# Mutations in a minibinder against a ClbS/DfsB family four-helix bundle protein

Target, a ClbS/DfsB family four-helix bundle protein: MGKRLRRQELLVEIHRERAALDAAFAGLTPRQMTTAGVTHGGWSVKDVLAHLVAWQQMNLDWYAAGLRGEKPAMPAPGYTLRELPRLNEAIYRKHHRRSLQSVLRDYKAHHDRVVALITSLPDSDLITLGRFSWTGPSWTLSDYLRASTAAHYLWARTRIRRWRRSLAKATSPRTG

Starting binder: MSEREKKIDRLEKLIDRAFSILSSNGDDKSYDEFELQYMTFGFNIDIEELEKFLESILKKYEK

Predicted starting complex, target first:
Amino acid sequence: MGKRLRRQELLVEIHRERAALDAAFAGLTPRQMTTAGVTHGGWSVKDVLAHLVAWQQMNLDWYAAGLRGEKPAMPAPGYTLRELPRLNEAIYRKHHRRSLQSVLRDYKAHHDRVVALITSLPDSDLITLGRFSWTGPSWTLSDYLRASTAAHYLWARTRIRRWRRSLAKATSPRTG
Amino acid sequence: MSEREKKIDRLEKLIDRAFSILSSNGDDKSYDEFELQYMTFGFNIDIEELEKFLESILKKYEK
Repeated sequence: MGKRLRRQELLVEIHRERAALDAAFAGLTPRQMTTAGVTHGGWSVKDVLAHLVAWQQMNLDWYAAGLRGEKPAMPAPGYTLRELPRLNEAIYRKHHRRSLQSVLRDYKAHHDRVVALITSLPDSDLITLGRFSWTGPSWTLSDYLRASTAAHYLWARTRIRRWRRSLAKATSPRTG
Repeated sequence: MSEREKKIDRLEKLIDRAFSILSSNGDDKSYDEFELQYMTFGFNIDIEELEKFLESILKKYEK
């Protein structure tokens, strides 16, 4: 019963933050969705969404490897945990030229896959510390899944909202 | 090397320096907390925000 409530609390948070992220870019035209400047690194909304998808895919890959009794290459093959900036740049370069429609399709599909996983996997896989060696000493699988969903959605919506406010200011002359 | 690649190289040196300082201080709890925050920030923040986070850690421990 208590483990079910923690699973449900995670799912509630994920749905809430996903809805807030969807609302943050609602009403943007395709041109606006691909305009650079949402982050200081020059990402567009599309680039931000592709970044979220990539991390969700890596999380799914880590889980799958752990189920096979393997230790996945953390965070990704060819990259160490000290190379996250380089990995994130590689992710950006890999996906930057994808169509908006393709990225939006993956954005929905990966969210649905992660929600389905959280809904269906055993409590021992989700919340038991040490169940998988790849999670390290302090995080459970649920912590990584939260990081790749709710926490990432909050980060993304904060950046998108800030960017949209800056666009409104830039297009509203203070004097005539 | 592009401007982006130069920024990334600088950030990775800052990351290595931060881990080294926390390891050298022998405070396993602070090292573990930094690693968790680094993983969270690395997932969630852009290059400039990560740099500010790392510099705040270095300032705290390097004096």

All structures and outcomes described here were computed, and none was measured experimentally.

## The second and third helices

The first step put arginine in place of the binder's Tyr38, in helix 2, and the prediction suggested poorer binding. The tyrosine had rested against target Leu81 and Leu84 and hydrogen-bonded to their backbones, whereas the variant could not be placed reliably. A flexible, charged side chain probably suited these leucines less than an aromatic ring.

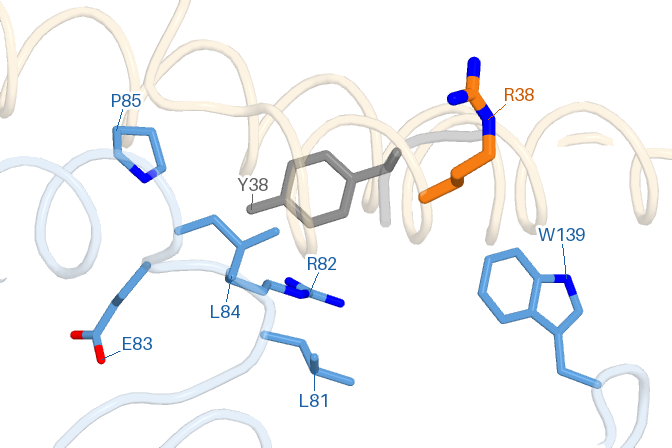
Arginine (new, orange) in place of binder Tyr38 (old, gray), overlaid on the earlier pose, with target residues including Leu81 and Leu84 in blue. Here and below, any dashes link polar atoms that lie close in one sampled model; a bond that most other predictions lack is treated as absent in the text.

Next came valine in place of Leu36 and isoleucine in place of Leu50. Neither this variant nor the starting design was predicted to be the better binder. Valine kept leucine's nonpolar contact with target Trp139, while position 50, in helix 3, lost only a glancing contact with target Pro85.

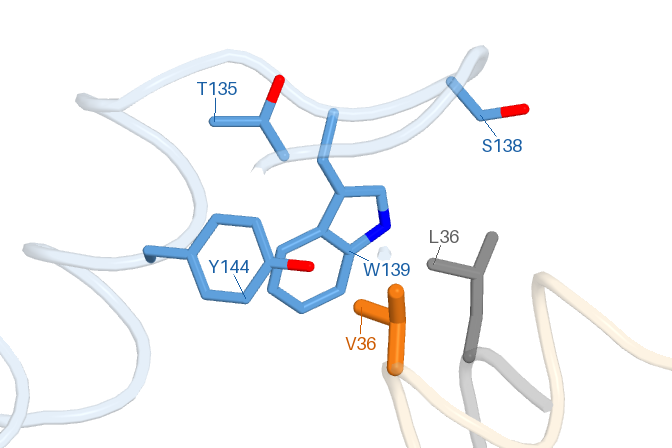
Valine in place of binder Leu36, near target Trp139 and Tyr144.

A binder with aspartate in place of Glu48 was a comparable predicted hit. The shorter acid hydrogen-bonded to target His40, which glutamate had only grazed, and binder Ile45 met target Trp155. These contacts brought no evident benefit, and the starting design was retained.

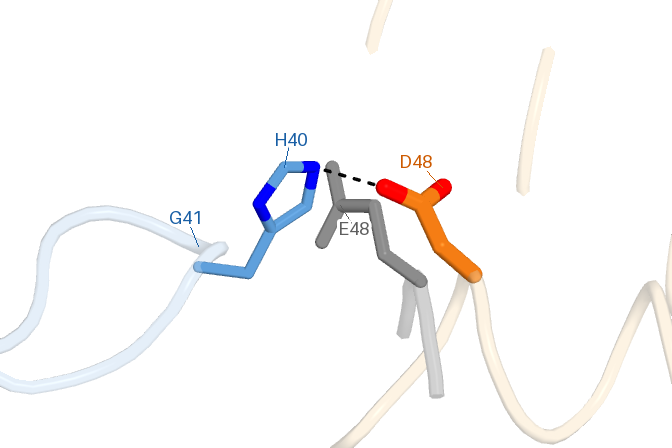
Aspartate in place of binder Glu48, near target His40 and Gly41.

## The first helix and the turn between helices 2 and 3

A mutant with tryptophan in place of Glu5 and arginine in place of Glu12 was predicted to have reduced affinity. Glu5 had made no lasting contact, but Glu12 had formed a salt bridge and a hydrogen bond with target Arg86. The variant had no dependable binding position. Repulsion between the arginines was a plausible cause, although the mutations were not separated.

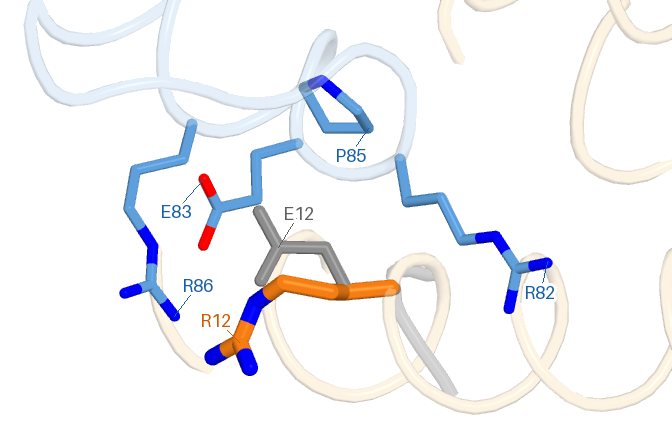
Arginine in place of binder Glu12, overlaid on the earlier pose beside target Arg82 and Arg86.

In the model, leucine in place of Ile15 with lysine in place of Glu48 left the design far worse at binding. Ile15 had lain against target Arg82 and Pro85, while Glu48 had only brushed target His40. The variant's placement was uncertain, so altered packing could not be distinguished from an effect of the reversed charge.

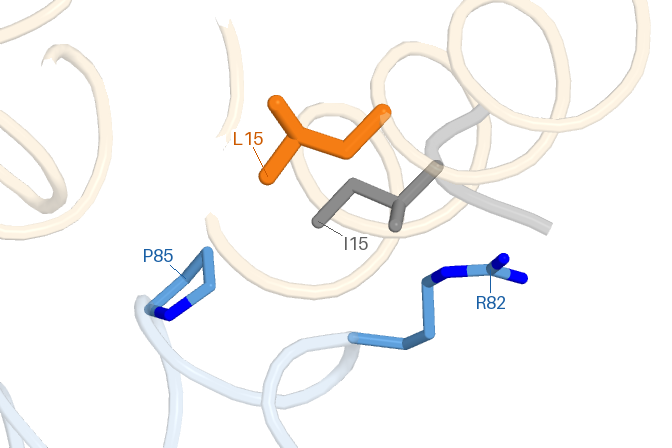
Leucine in place of binder Ile15, with target Arg82 and Pro85.

Modelling alanine in place of Gly42 and threonine in place of Asn44 suggested essentially unchanged binding. At this end of helix 2, the backbone hydrogen bonds to target Asn88 and Trp155 survived. New packing against target Leu84 and Ala151 may have offset two lost hydrogen bonds, from binder Asn44 to target His152 and from binder Tyr38 to target Leu84.

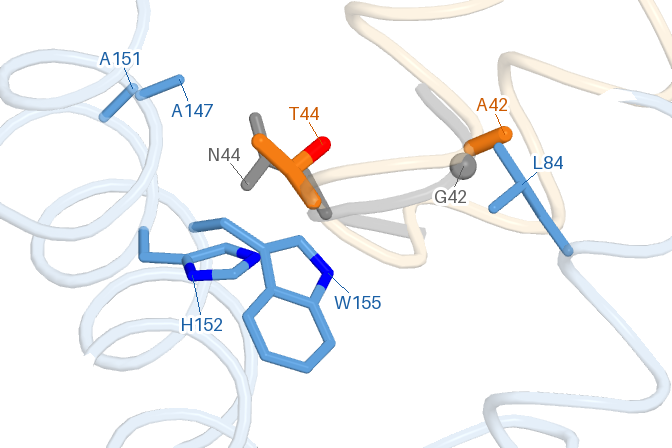
Alanine and threonine in place of binder Gly42 and Asn44, near target Leu84, His152 and Trp155.

Between the starting design and a variant with lysine in place of Glu12 and glutamine in place of Glu49, the predicted better binder was the starting design, by far. The glutamates had formed salt bridges with target Arg86 and Arg159, respectively, and no convincing complex emerged without them. This again suggested, without isolating it, a penalty for positive charge at position 12.

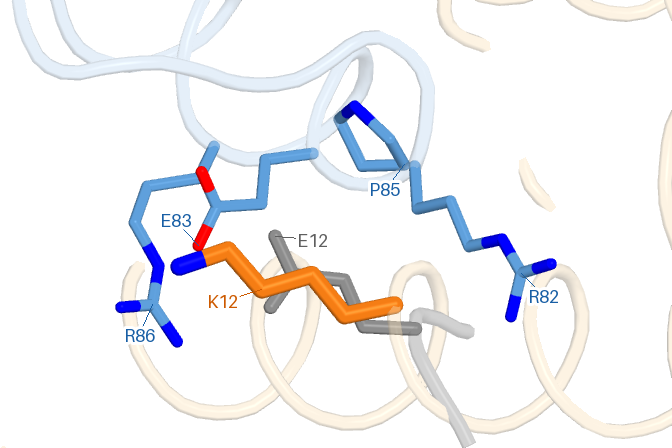
Lysine in place of binder Glu12, overlaid on the earlier pose beside target Glu83 and Arg86.

A binder with aspartate in place of Glu33 and tyrosine in place of Ile47 was a stronger predicted hit. Neither original residue had engaged the target consistently, nor did Asp33. Tyr47, in helix 3, reached target Pro85 and hydrogen-bonded to target Asn88, while binder Ile45 met target Trp155. A ring bearing a hydroxyl plausibly suited this partly polar patch, though it was not tested alone. Both mutations were carried forward.

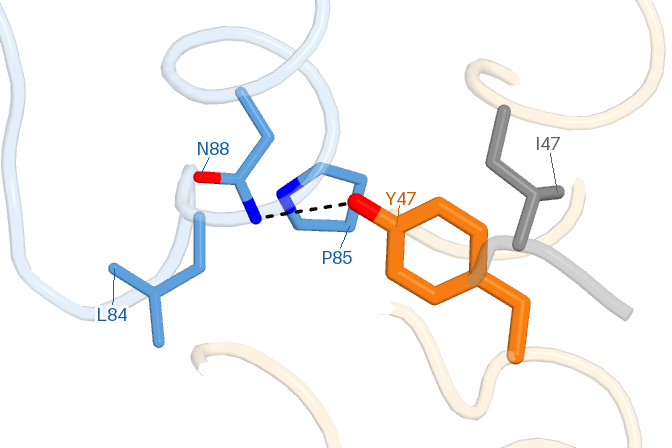
Tyrosine in place of binder Ile47, near target Leu84, Pro85 and Asn88.

## Nonpolar contacts along helices 1 and 2

Phenylalanine in place of Leu36 was classed as neutral for predicted affinity against the best design so far. The larger ring kept target Trp139 and also reached target Met1, Gly2 and Asp143. Binder Tyr47 lost its hydrogen bond, possibly cancelling any gain, and the mutation was set aside.

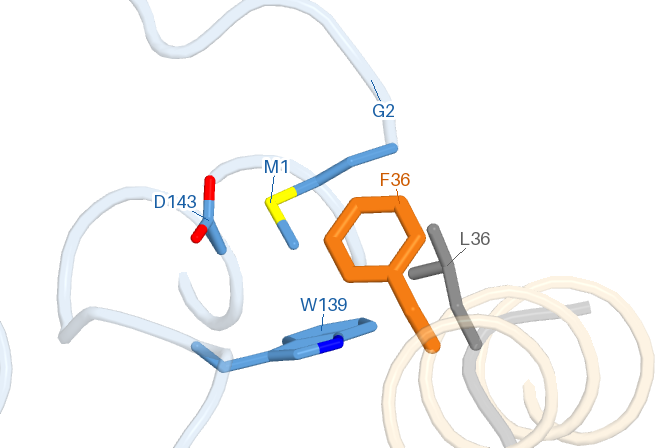
Phenylalanine in place of binder Leu36, near target Trp139 and Asp143.

Glutamine in place of Ile15 with isoleucine in place of Glu35 appeared, in the model, to leave binding much poorer. The variant found no well-defined position. Glu35 had scarcely reached target Leu81, so a polar amide replacing Ile15 against target Arg82 and Pro85 seemed the likelier cause, although either mutation could have contributed.

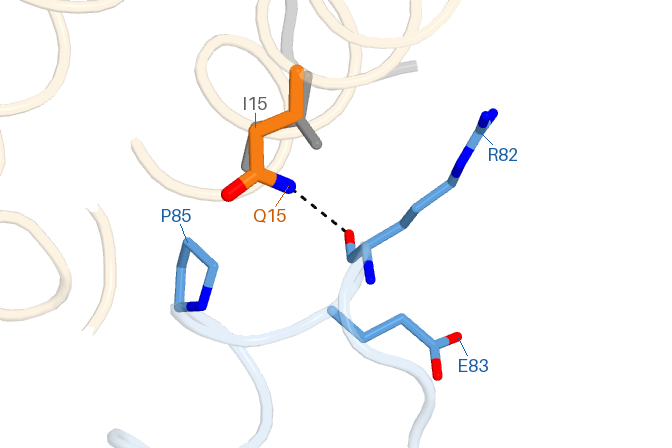
Glutamine in place of binder Ile15, with target Arg82, Glu83 and Pro85.

The prediction for phenylalanine in place of Ile15 suggested little change in binding. The ring stayed on target Arg82 and exchanged target Pro85 for Leu81. Neighbouring contacts shifted too: binder Glu12 gained a salt bridge to Arg82, while binder Phe19 lost contact with it. The site apparently accommodated a larger nonpolar group without rewarding it.

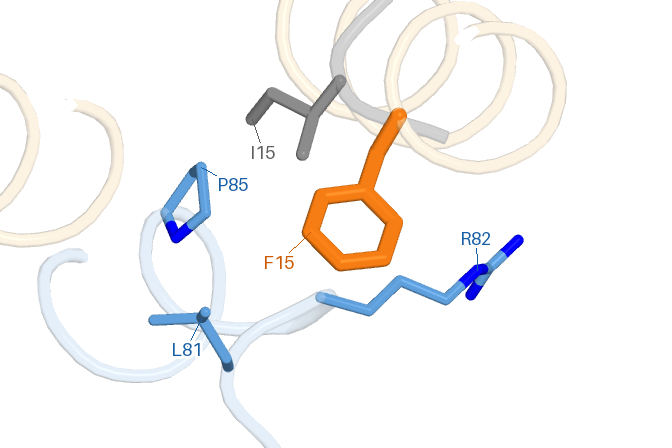
Phenylalanine in place of binder Ile15, near target Leu81, Arg82 and Pro85.

## The surface around target His152, Trp155 and Arg159

Of the best design so far and a variant with serine in place of Asn44, neither was predicted to bind better. Serine preserved the packing and backbone hydrogen bond to target Trp155 and added a backbone bond to target His152. Losses elsewhere, between binder Met39 and target Tyr144 and of binder Tyr47's hydrogen bond, may have balanced this.

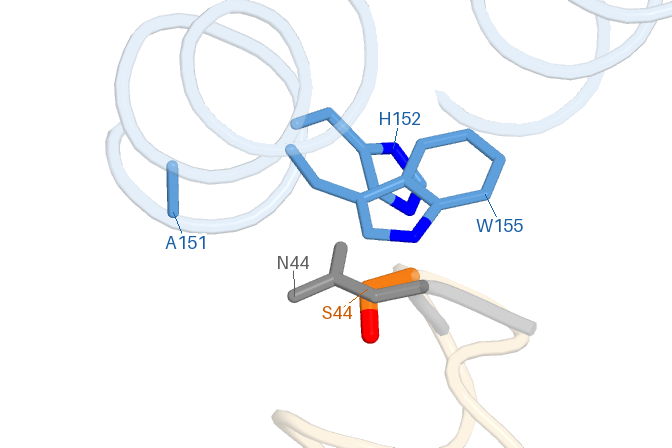
Serine in place of binder Asn44, near target His152 and Trp155.

With isoleucine in place of Glu49, the binder was a weaker predicted hit. In this background neither residue held a steady contact, so local interactions did not explain the result. The effect may have been indirect, since binder Ile15 left target Arg82 and binder Asp46 lost a hydrogen bond to target Trp155.

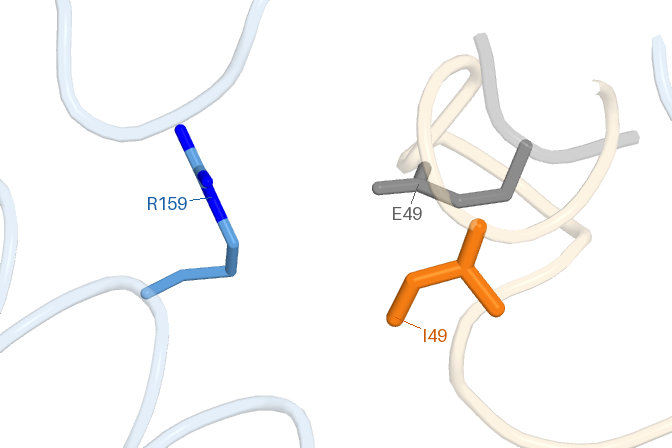
Isoleucine in place of binder Glu49, with target Arg159.

Alanine in place of Glu5 with glutamate in place of Phe43 was classed as sharply reducing predicted affinity. Glu5 had by then paired with target Arg93, and Phe43 had sat among target Trp55, Leu84 and Ala147. The variant could not be positioned with confidence. Burying a carboxylate in such nonpolar surroundings was probably costly, and the lost salt bridge may have added to it.

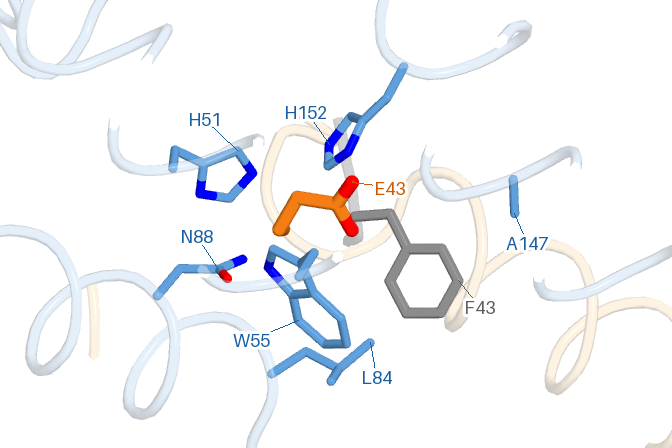
Glutamate in place of binder Phe43, overlaid on the earlier pose among target His51, Trp55, Ala147 and His152.

In the model, histidine in place of Glu5 and isoleucine in place of Asn44 made the design a worse binder. The salt bridge to target Arg93 dwindled to a marginal contact, and Ile44 touched target His152 and Trp155 without the former backbone hydrogen bond. Binder Asp46 and Tyr47 also lost hydrogen bonds, suggesting that nonpolar contact could not repay the polar losses.

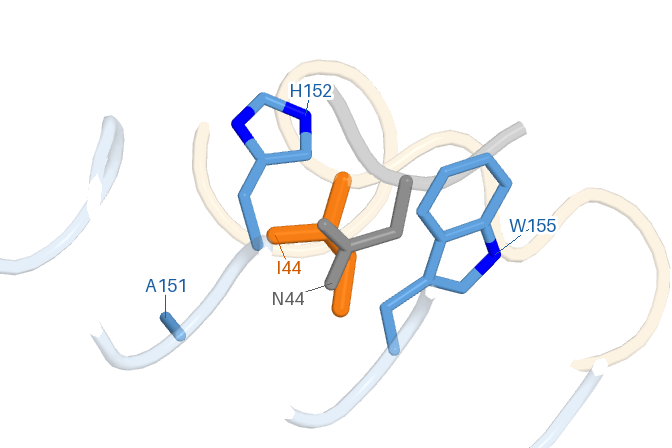
Isoleucine in place of binder Asn44, near target Ala151, His152 and Trp155.

## Helix 2 and the adjoining face of helix 1

Modelling lysine in place of Glu35 suggested better binding. Lysine settled against target Leu81, which glutamate had only skimmed, and binder Phe19 joined it there, although binder Met39 lost target Tyr144. Lysine's longer hydrocarbon stem probably suited the leucine, and its charge may also have mattered. This variant became the best design so far.

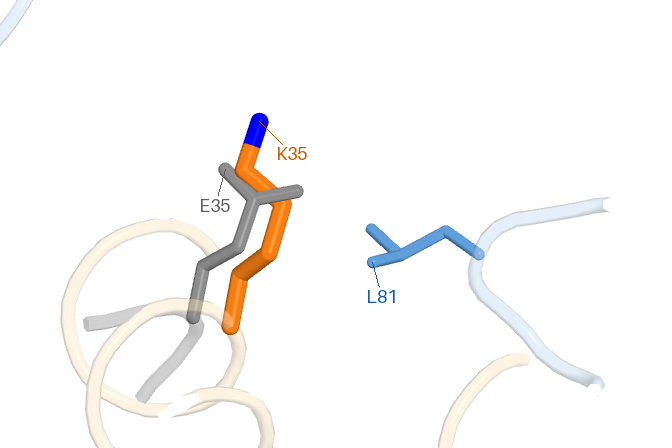
Lysine in place of binder Glu35, beside target Leu81.

The next step put phenylalanine in place of Leu36 and alanine in place of Phe43, and of the two designs the variant was the better predicted binder. Phe36 extended the contact with target Trp139 to Asp143 and Tyr144, while binder Asp32 and Asp33 engaged the target's Gly136–Trp139 loop. Ala43 gave up packing against target Ala147 and His152 but still touched Trp55 and kept its backbone hydrogen bonds to His51 and His152, so the ring seemed dispensable. Phe36 alone had been neutral in an earlier background, and neither mutation could be credited separately. Both were kept.

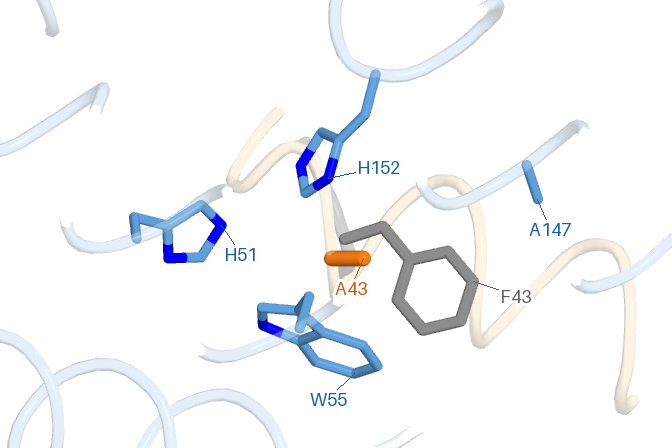
Alanine in place of binder Phe43, among target His51, Trp55, Ala147 and His152.

A binder with asparagine in place of Ile8 and threonine in place of Asn44 was a comparable predicted hit and was not adopted. Position 8 lost its packing against target Pro85 and Glu89, and binder Asp9 its salt bridge to target Arg86. Thr44 dropped the hydrogen bond to target His152 but held the backbone bond to Trp155. The lost contacts apparently contributed little.

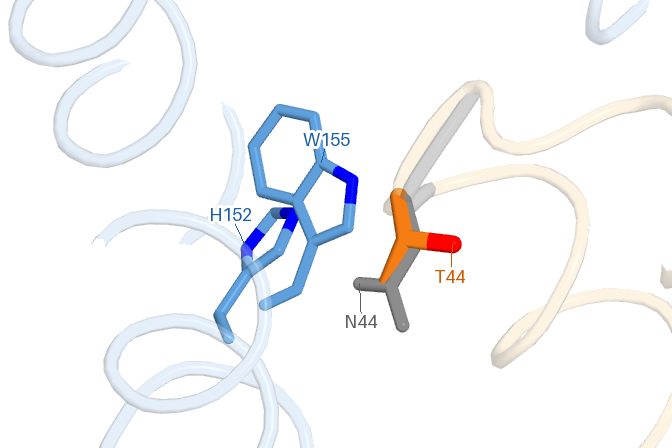
Threonine in place of binder Asn44, beside target His152 and Trp155.

A mutant with isoleucine in place of Phe19 and aspartate in place of Lys35 had greatly reduced predicted affinity. Both original residues had covered target Leu81, and Lys35 had hydrogen-bonded to the backbone of target Trp134. The binder now sat differently, with Ile19 against target Arg159 and Arg162 and Asp35 bonded to target Trp155 and Arg159. The shorter side chains may have been unable to hold the Leu81 patch.

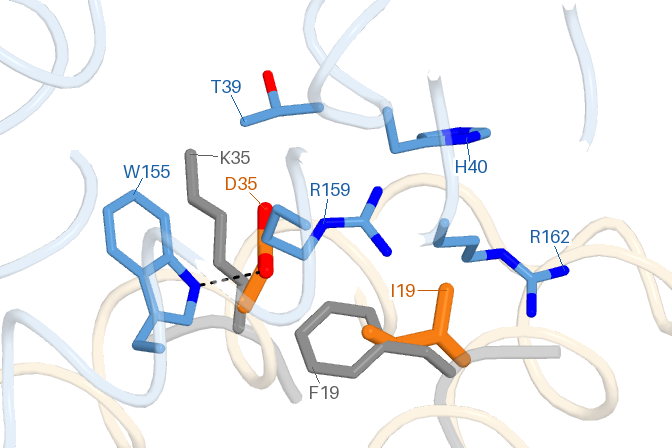
Isoleucine and aspartate in place of binder Phe19 and Lys35, with the earlier binder overlaid on the variant's pose near target Trp155, Arg159 and Arg162.

## The interface as a whole

The best design overall carried Asp33, Lys35, Phe36, Ala43 and Tyr47. It was predicted to bind far better than the start, with a confidently modelled interface.

Final binder: MSEREKKIDRLEKLIDRAFSILSSNGDDKSYDDFKFQYMTFGANIDYEELEKFLESILKKYEK

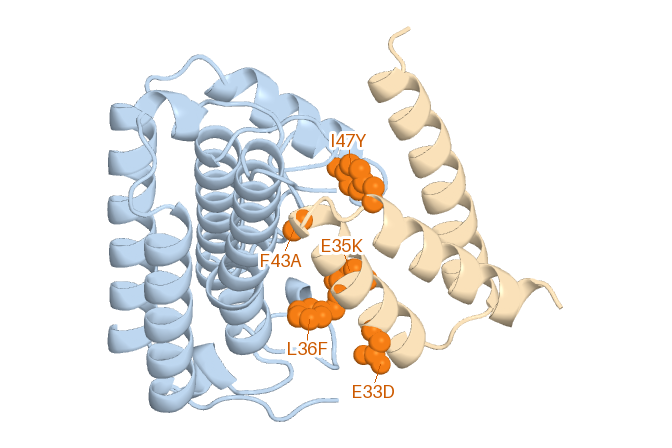
The final complex, with the target pale blue, the binder pale orange and side chains that differ from the start as orange spheres.

On binder helix 1, the predictions favored acids facing target Arg82 and Arg86, notably Glu12, and nonpolar residues at 15 and 19 against target Leu81, Arg82 and Pro85. Isoleucine or phenylalanine served at 15. On helix 2, they favored Lys35 and Tyr38 against target Leu81, which binder Met39 also covered, and a nonpolar residue at 36 against target Trp139. Binder positions 42 to 44 appeared to work largely through backbone hydrogen bonds, with alanine sufficient at 43 alongside Phe36, and asparagine, serine or threonine accepted at 44. Tyrosine at 47 supplied both packing and a hydrogen bond.

The predictions disfavored arginine at binder position 38 and isoleucine at 49. On the less certain evidence of paired mutations, they also argued against positive charge at 12, leucine or glutamine at 15, a smaller residue at 19, aspartate at 35, glutamate at 43 and isoleucine at 44.